# Mutations in a minibinder against the nitrite reductase small subunit

The target was the small subunit of nitrite reductase (NAD(P)H).

Target sequence: MSQQWKAICKVTDIPVLGSRVVHRANQPNVAIFRNSEDKVFALLDRCPHKGGPLSQGIVFGERVACPLHNWNIQLDSGSAVAPDEGCTQKFSVKLEDGQVYLDAAELNVIMLSEAAAA

Starting minibinder sequence: PSEEDHFRMLREMRELFVEARKKSPLMTEAMLVMMHQMLLKGFKEGELRRMFRRIMNFLRRFL

Computed backbone of the complex, before any changes:
Amino acid sequence: MSQQWKAICKVTDIPVLGSRVVHRANQPNVAIFRNSEDKVFALLDRCPHKGGPLSQGIVFGERVACPLHNWNIQLDSGSAVAPDEGCTQKFSVKLEDGQVYLDAAELNVIMLSEAAAA
Amino acid sequence: PSEEDHFRMLREMRELFVEARKKSPLMTEAMLVMMHQMLLKGFKEGELRRMFRRIMNFLRRFL
Repeated sequence: MSQQWKAICKVTDIPVLGSRVVHRANQPNVAIFRNSEDKVFALLDRCPHKGGPLSQGIVFGERVACPLHNWNIQLDSGSAVAPDEGCTQKFSVKLEDGQVYLDAAELNVIMLSEAAAA
Repeated sequence: PSEEDHFRMLREMRELFVEARKKSPLMTEAMLVMMHQMLLKGFKEGELRRMFRRIMNFLRRFL
């Protein structure tokens, strides 16, 4: 299998009810969220409404509230909570011994897909 | 307030809530969500901080 896990940070490096930002060269940032139960989620740092930085929002339960217009985005899917519509990209997360990993292929897929399509 | 001031206030409110919850388990995440909504509706930072402290003082009576 070609799944490769990239070590990003410790769970404790992520603010509780907040996020840590992963910067990518020439691609949108990825936000890594931590809820009060130390569950970790990763989404594109872009609200489906008007592109607000979800990383600056407040986490509660399995949702994040966008800081610009208060759309609630489901952390486990990247989908807006009804009645709002739209979604942002979800990234796979693995937790092992308090270490947070992201799927390396997913981190590069946007750049690779755009290059292939051009 | 500027967009950066808005984000800073949200971060500070979250940090204040996290610390307060350690001292008073009756602080719920619904309270943080409500404070976020009030900030978006134009409540001033000082008003929110005073309200938060009043809630904390009230809840302390039930610990």

Every gain, loss and neutral result described here, like every structure, was computed rather than measured.

## Glu3Trp

We began with Glu3Trp, in the binder's first helix, and the result was a large predicted loss. The glutamate had only grazed the target's Leu68, yet with tryptophan the model found no reliable way to place the binder. So faint a contact did not explain the damage, and the starting design remained the parent sequence.

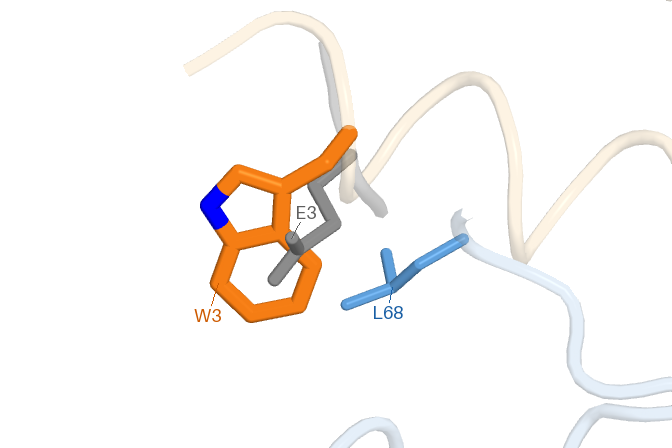
Glu3Trp beside the target's Leu68, with the old side chain in gray, the new one in orange and the target residue in blue. In every panel, a dashed line is a polar contact in that particular model; the description keeps to bonds found in a majority of the models.

## His6Tyr

One turn along the helix, His6Tyr was predicted to impair binding severely. The histidine had rested against the target's Pro67 and hydrogen-bonded to its backbone, whereas the mutant had no convincing bound structure. Tyrosine kept an aromatic ring, but its greater reach may have been a poor fit so close to the target's main chain.

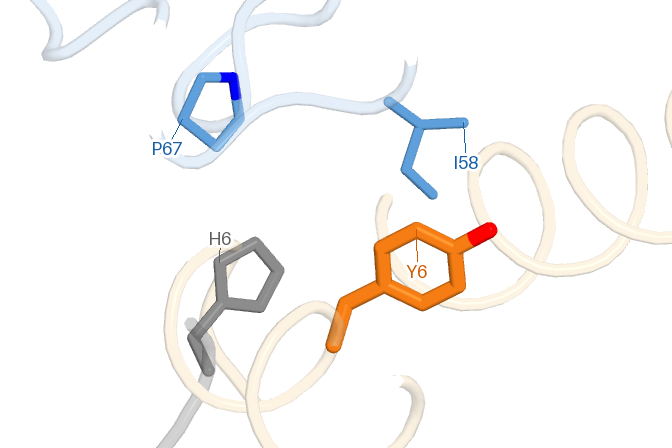
His6Tyr with the target's Ile58 and Pro67.

## Glu29Leu

In the second helix, Glu29Leu made the design much less likely to bind, by the model. The glutamate had touched the target's Leu17 and Phe60 and formed hydrogen bonds to its Ser36 and the backbone of its Gly61. The mutant could not be placed with confidence, perhaps because a leucine side chain had nothing to offer these polar groups.

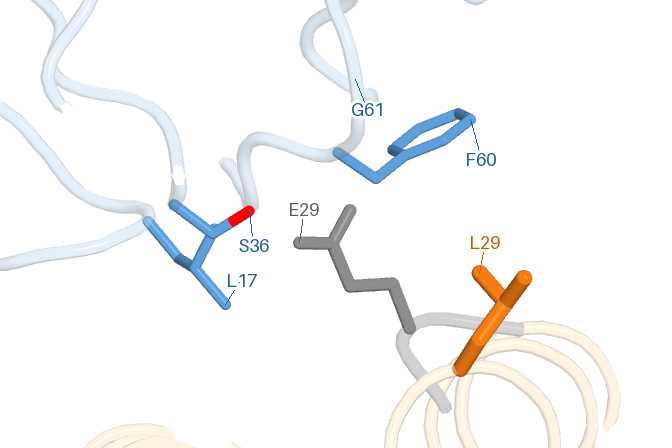
Glu29Leu among the target's Leu17, Ser36, Phe60 and Gly61.

## Val33Pro

Val33Pro, also in the second helix, brought a large predicted gain. Proline lay against the target's Phe60 just as valine had, and the contacts changed elsewhere. The binder's Leu32 reached the target's Leu17, and the binder's Leu40 reached the target's Leu68 and His69. In exchange, binder His6 lost its hydrogen bond to target Pro67, and binder Glu29 its contact with target Leu17.

Given proline's tendency to bend helices, a plausible reading was that it adjusted how the second helix met the target. This mutant became the parent sequence.

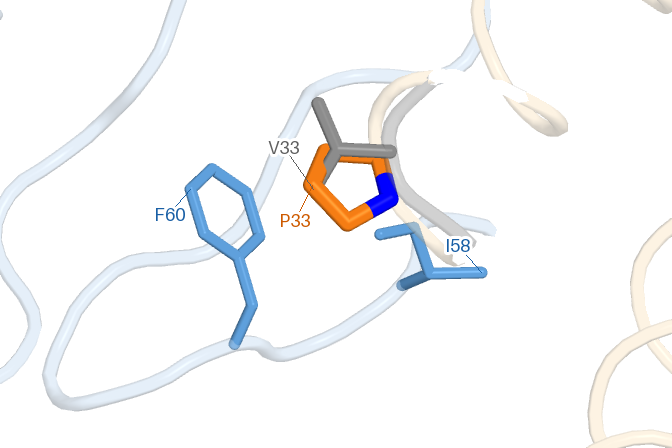
Val33Pro next to the target's Ile58 and Phe60.

## Leu32Tyr

On the new parent sequence, Leu32Tyr was predicted to be tolerated, with no clear benefit. Tyrosine covered the same target residues as leucine, Leu17 and Ile58. The binder's Val18 gained contact with target Leu17, but its Leu10 left target Pro67, and its Arg14 let go of target Gly18 and the Val16 backbone. These shifts may have balanced out, and the mutant was not adopted.

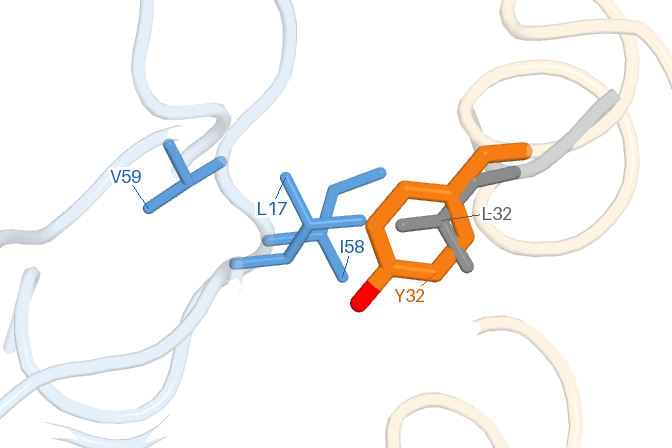
Leu32Tyr with the target's Leu17, Ile58 and Val59.

## Phe17Leu and Glu29Tyr

With Phe17Leu and Glu29Tyr together, predicted affinity was far lower. In the parent sequence, the binder's Phe17 had leaned on the target's Leu17, and its Glu29 had hydrogen-bonded to the target's Ser36. No dependable complex emerged for the mutant. The earlier Glu29Leu result cast suspicion on position 29, but the effects of the two mutations could not be separated.

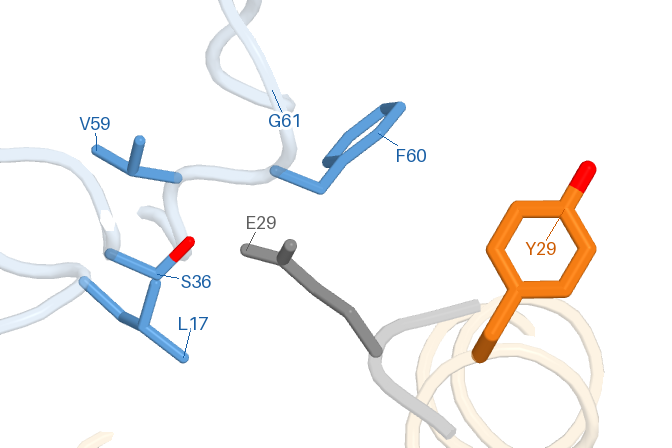
Glu29Tyr among the target's Leu17, Ser36, Val59, Phe60 and Gly61.

## Glu3Lys and Pro33Ile

The pairing of Glu3Lys with Pro33Ile was predicted to be highly damaging. The binder's Glu3 had been in contact with target Leu68, and its Pro33 with target Phe60, but the mutant's position on the target was uncertain. Isoleucine, branched like the original valine, may have undone the benefit of proline, although the charge reversal at position 3 could also have been responsible.

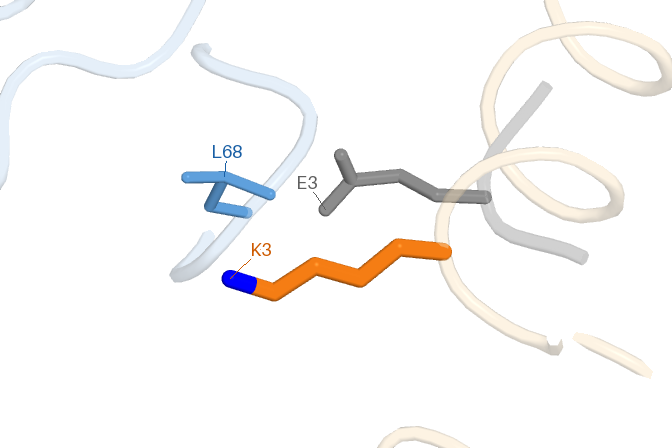
Glu3Lys beside the target's Leu68.

## Phe17Tyr

Phe17Tyr added just a hydroxyl group to the binder and produced a large predicted loss. The ring still met the target's Leu17, but the binder's Leu32 no longer did. Hydrogen bonds also disappeared from binder Arg14 to the target's Val16 backbone and from binder Glu29 to target Ser36. The longer side chain may have pushed this end of the interface out of alignment.

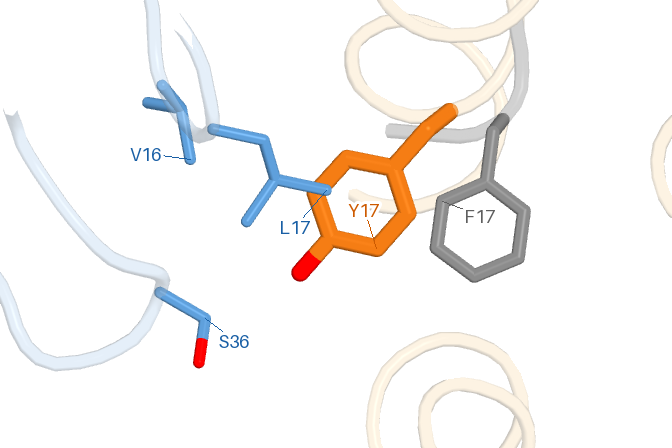
The binder's Phe17Tyr with the target's Val16, Leu17 and Ser36.

## His36Phe

His36Phe, in the second helix, left predicted affinity about where it was. Histidine had sat against the target's Ile58, Ala65 and Asn70, with a hydrogen bond to the last. Phenylalanine gave up that bond, kept the packing and extended it to target Pro67. Meanwhile, binder His6 recovered its bond to the Pro67 backbone, and binder Ala30 met target Phe60. The new contacts seemed to pay for the lost bond and no more, so the parent sequence stood.

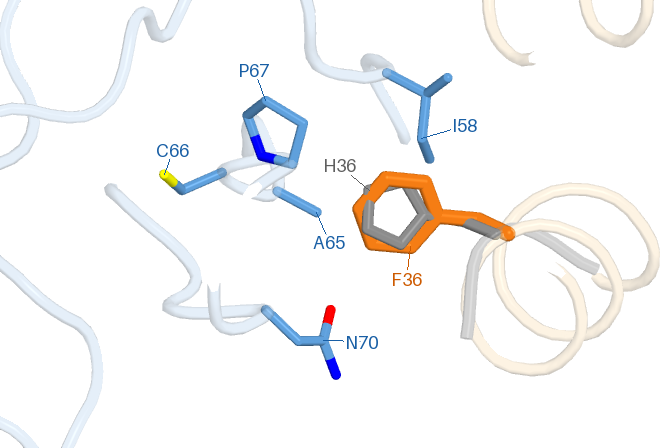
His36Phe among the target's Ile58, Ala65, Cys66, Pro67 and Asn70.

## Glu29Leu in the Pro33 background

Glu29Leu came up again, now with proline at binder position 33, and was predicted to impair binding greatly. Here the glutamate's steady contact had been its hydrogen bond to the target's Ser36. Leucine once more left the model without a trustworthy complex, suggesting that a purely hydrophobic side chain suited this spot in neither background.

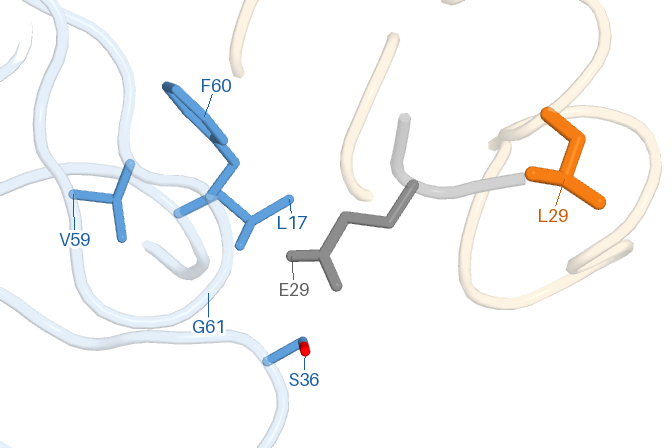
Glu29Leu with the target's Leu17, Ser36, Val59, Phe60 and Gly61.

## Arg11Met

Back in the first helix, the Arg11Met mutant was far less likely to bind, by the model. Arginine had made a hydrogen bond to the target's Gln56, and with methionine no clear binding arrangement was found. Methionine was long and flexible too, so the missing ingredient was probably arginine's charged, hydrogen-bonding tip.

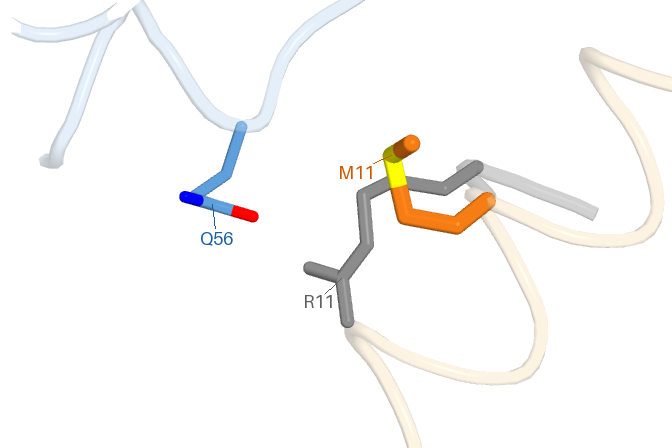
Arg11Met beside the target's Gln56.

## Arg14Ala and Lys44Arg

Combining Arg14Ala with Lys44Arg gave a steep predicted loss. The binder's Arg14 had stretched across the target's Leu17, Gly18 and Ile58 and hydrogen-bonded to its Val16 backbone. On the second helix, Lys44 had bonded to the backbone of target Leu68. The mutant could not be reliably positioned. Cutting arginine down to alanine was the more drastic chemical change, but the loss could only be assigned to the pair.

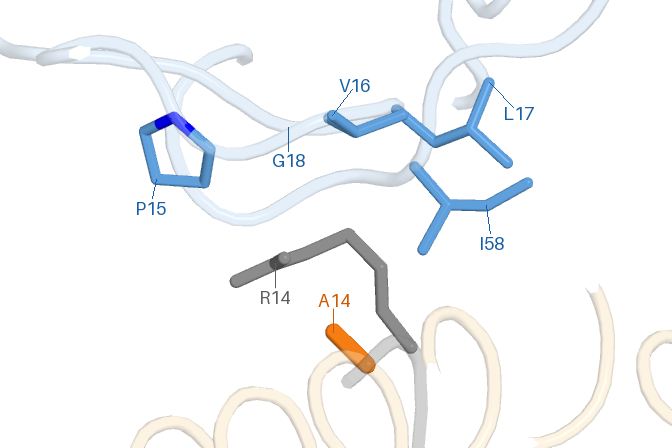
Arg14Ala with the target's Pro15, Val16, Leu17, Gly18 and Ile58.

## Val18Tyr and Leu32His

Val18Tyr and Leu32His were together predicted to be neutral. The binder's Tyr18 kept valine's contact with target Val16 and added target Leu17. Its His32 stayed on the target's Leu17 and Ile58 and made a new hydrogen bond to the Val59 backbone. Against that, the binder's Glu3, Leu10 and Glu29 lost their respective links to target Leu68, Pro67 and Ser36.

The bond to Ser36 could therefore be spared in this setting, and it may not have been the whole reason glutamate mattered. Neither mutation was kept.

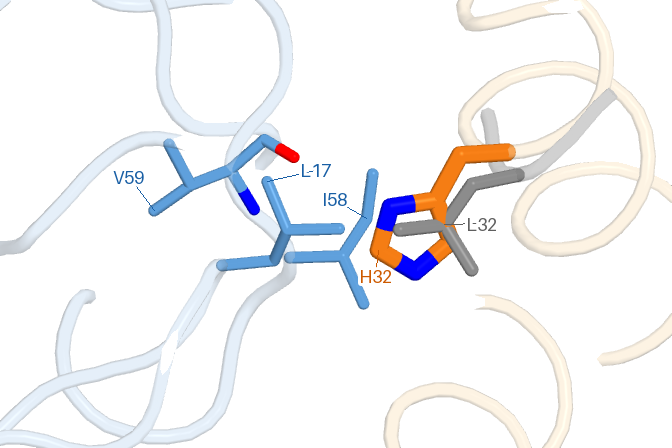
Leu32His with the target's Leu17, Ile58 and Val59.

## His6Arg

For His6Arg, predicted affinity was lower. In this parent sequence histidine only brushed the target's Pro67, and arginine made similarly glancing contact with Pro67 and Leu68. The losses appeared on the binder's second helix, where Leu40 came away from target Leu68 and His69, and Lys44 lost its bond to the Leu68 backbone. The longer side chain may have disturbed how that target loop sat against the two helices.

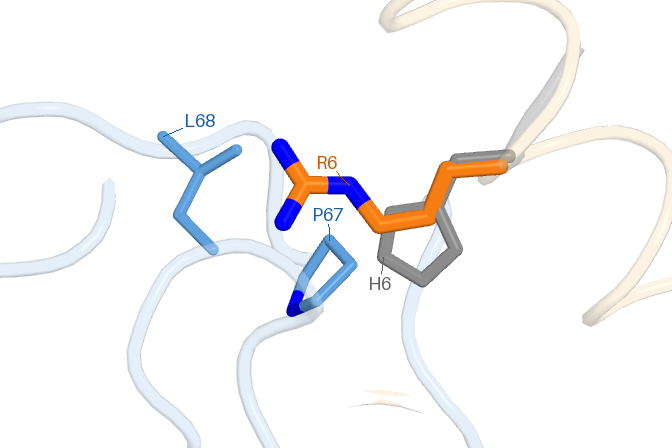
His6Arg near the target's Pro67 and Leu68.

## Phe17His

The Phe17His mutant was about as likely to bind as the parent sequence, by the model. The smaller ring scarcely reached the target's Leu17, where phenylalanine had rested, and the binder's His36 no longer packed against target Asn70. This hinted that the phenylalanine contact contributed little. The parent sequence was retained.

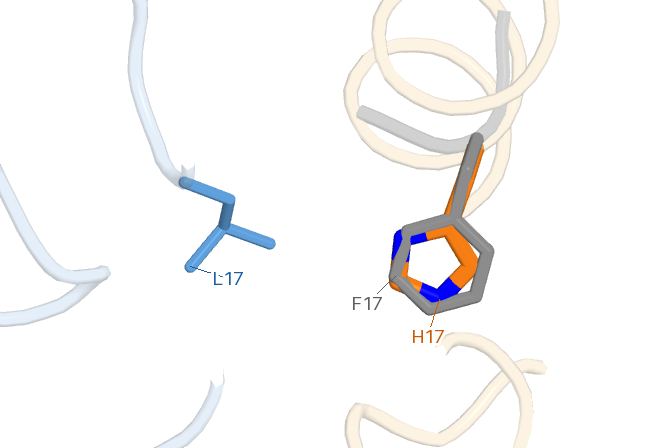
The binder's Phe17His beside the target's Leu17.

## Phe17Ala

Phe17Ala removed the ring altogether and was predicted to be tolerated, though it was not carried forward. Alanine made no lasting contact with the target. The binder's Val18 picked up target Leu17 and its Gln37 met target Asn70, while its Leu32 lost target Ile58. Since histidine and alanine were both accepted at position 17, tyrosine's problem seemed to be excess length.

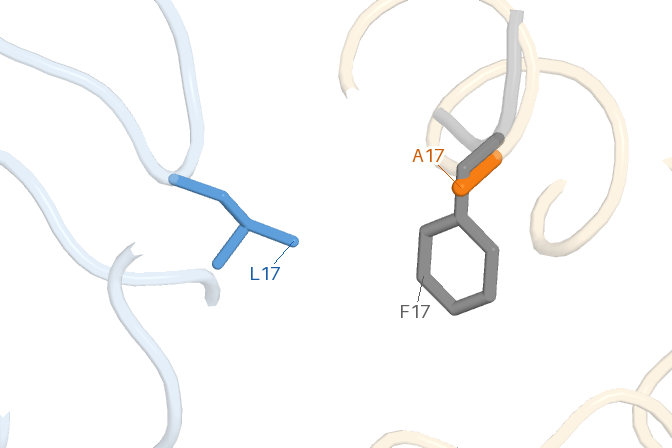
The binder's Phe17Ala beside the target's Leu17.

## Leu32Tyr and His36Phe

Leu32Tyr and His36Phe then appeared in one mutant, which was predicted to improve binding. The binder's Tyr32 held leucine's contacts with the target's Leu17 and Ile58. Its Phe36 kept the target's Ile58, Ala65 and Asn70, adding Pro67 and giving up the hydrogen bond to Asn70. On the first helix, His6 regained its bond to the target's Pro67 backbone, and Arg14 traded target Gly18 and the Val16 backbone for Pro15.

Each mutation had been neutral alone, so the gain belonged to the combination. The two rings, a helical turn apart, may have fitted the hydrophobic surface around target Ile58 better together. This mutant became the parent sequence.

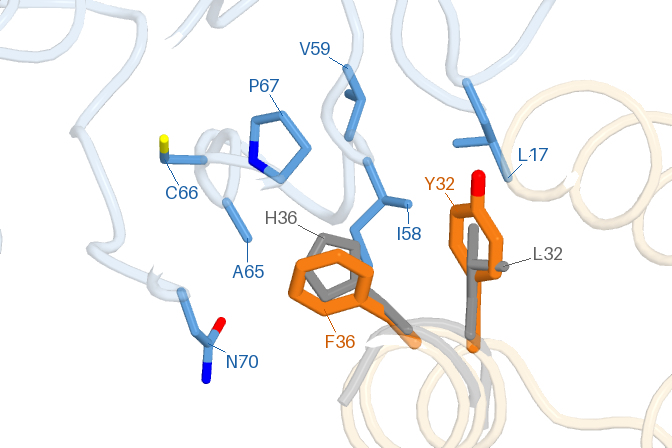
Leu32Tyr and His36Phe with the target's Leu17, Ile58, Val59, Ala65, Cys66, Pro67 and Asn70.

## Arg14Thr

Arg14Thr was predicted to be severely damaging. Arginine had lain along the target's Pro15 and Leu17, and with threonine the model could not settle on a complex. The hydrogen bond to target Val16 was already absent from this parent sequence, so arginine's reach or charge was more probably what mattered. That reading also fitted the earlier mutant containing Arg14Ala.

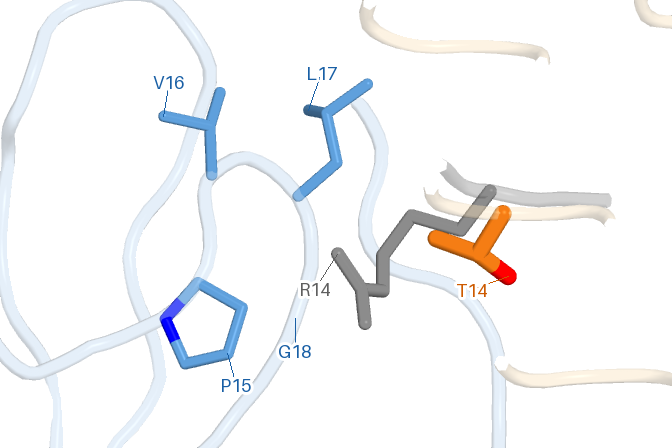
Arg14Thr with the target's Pro15, Val16, Leu17 and Gly18.

## The final design: Val33Pro, Leu32Tyr and His36Phe

The best design overall carried Val33Pro, Leu32Tyr and His36Phe, all in the second helix. Its interface was modelled with confidence, and it was predicted to be far more likely to bind than the starting design.

Final sequence: PSEEDHFRMLREMRELFVEARKKSPLMTEAMYPMMFQMLLKGFKEGELRRMFRRIMNFLRRFL

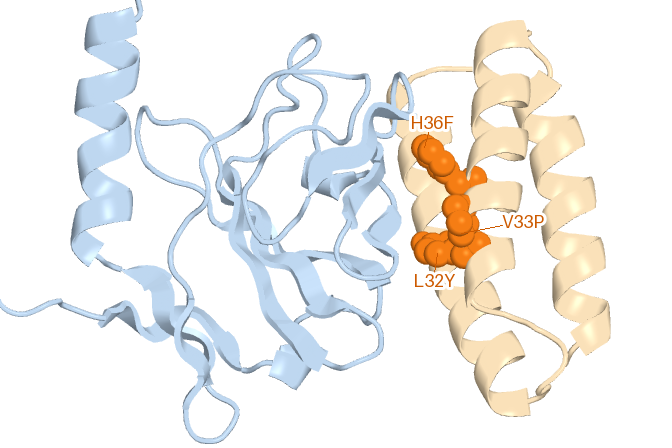
The whole final complex, with the target in pale blue, the binder in pale orange and the side chains changed by Leu32Tyr, Val33Pro and His36Phe as orange spheres.

## What this target wanted from a binder

The predictions favored a second helix that laid largely hydrophobic side chains against the target. That meant proline at binder position 33, next to target Phe60, and tyrosine at 32 together with phenylalanine at 36, spanning the target's Leu17, Ile58, Ala65 and Pro67. The binder's Phe7, Leu10 and Leu40 added packing around the target's Pro67 to Asn70 stretch, although they were never varied.

Around this patch, the predictions favored keeping the binder's polar residues: His6 for the target's Pro67 backbone, Arg11 for its Gln56, the long Arg14 for its Pro15 and Leu17, and Glu29 for its Ser36. Binder position 17 did not need a ring.

They argued against hydrophobic replacements for Arg11 or Glu29, a short side chain at 14, longer ones at 6, tryptophan at 3 and tyrosine at 17. They also favored trying neutral neighboring mutations together, because the predicted gain at positions 32 and 36 appeared only when both were changed.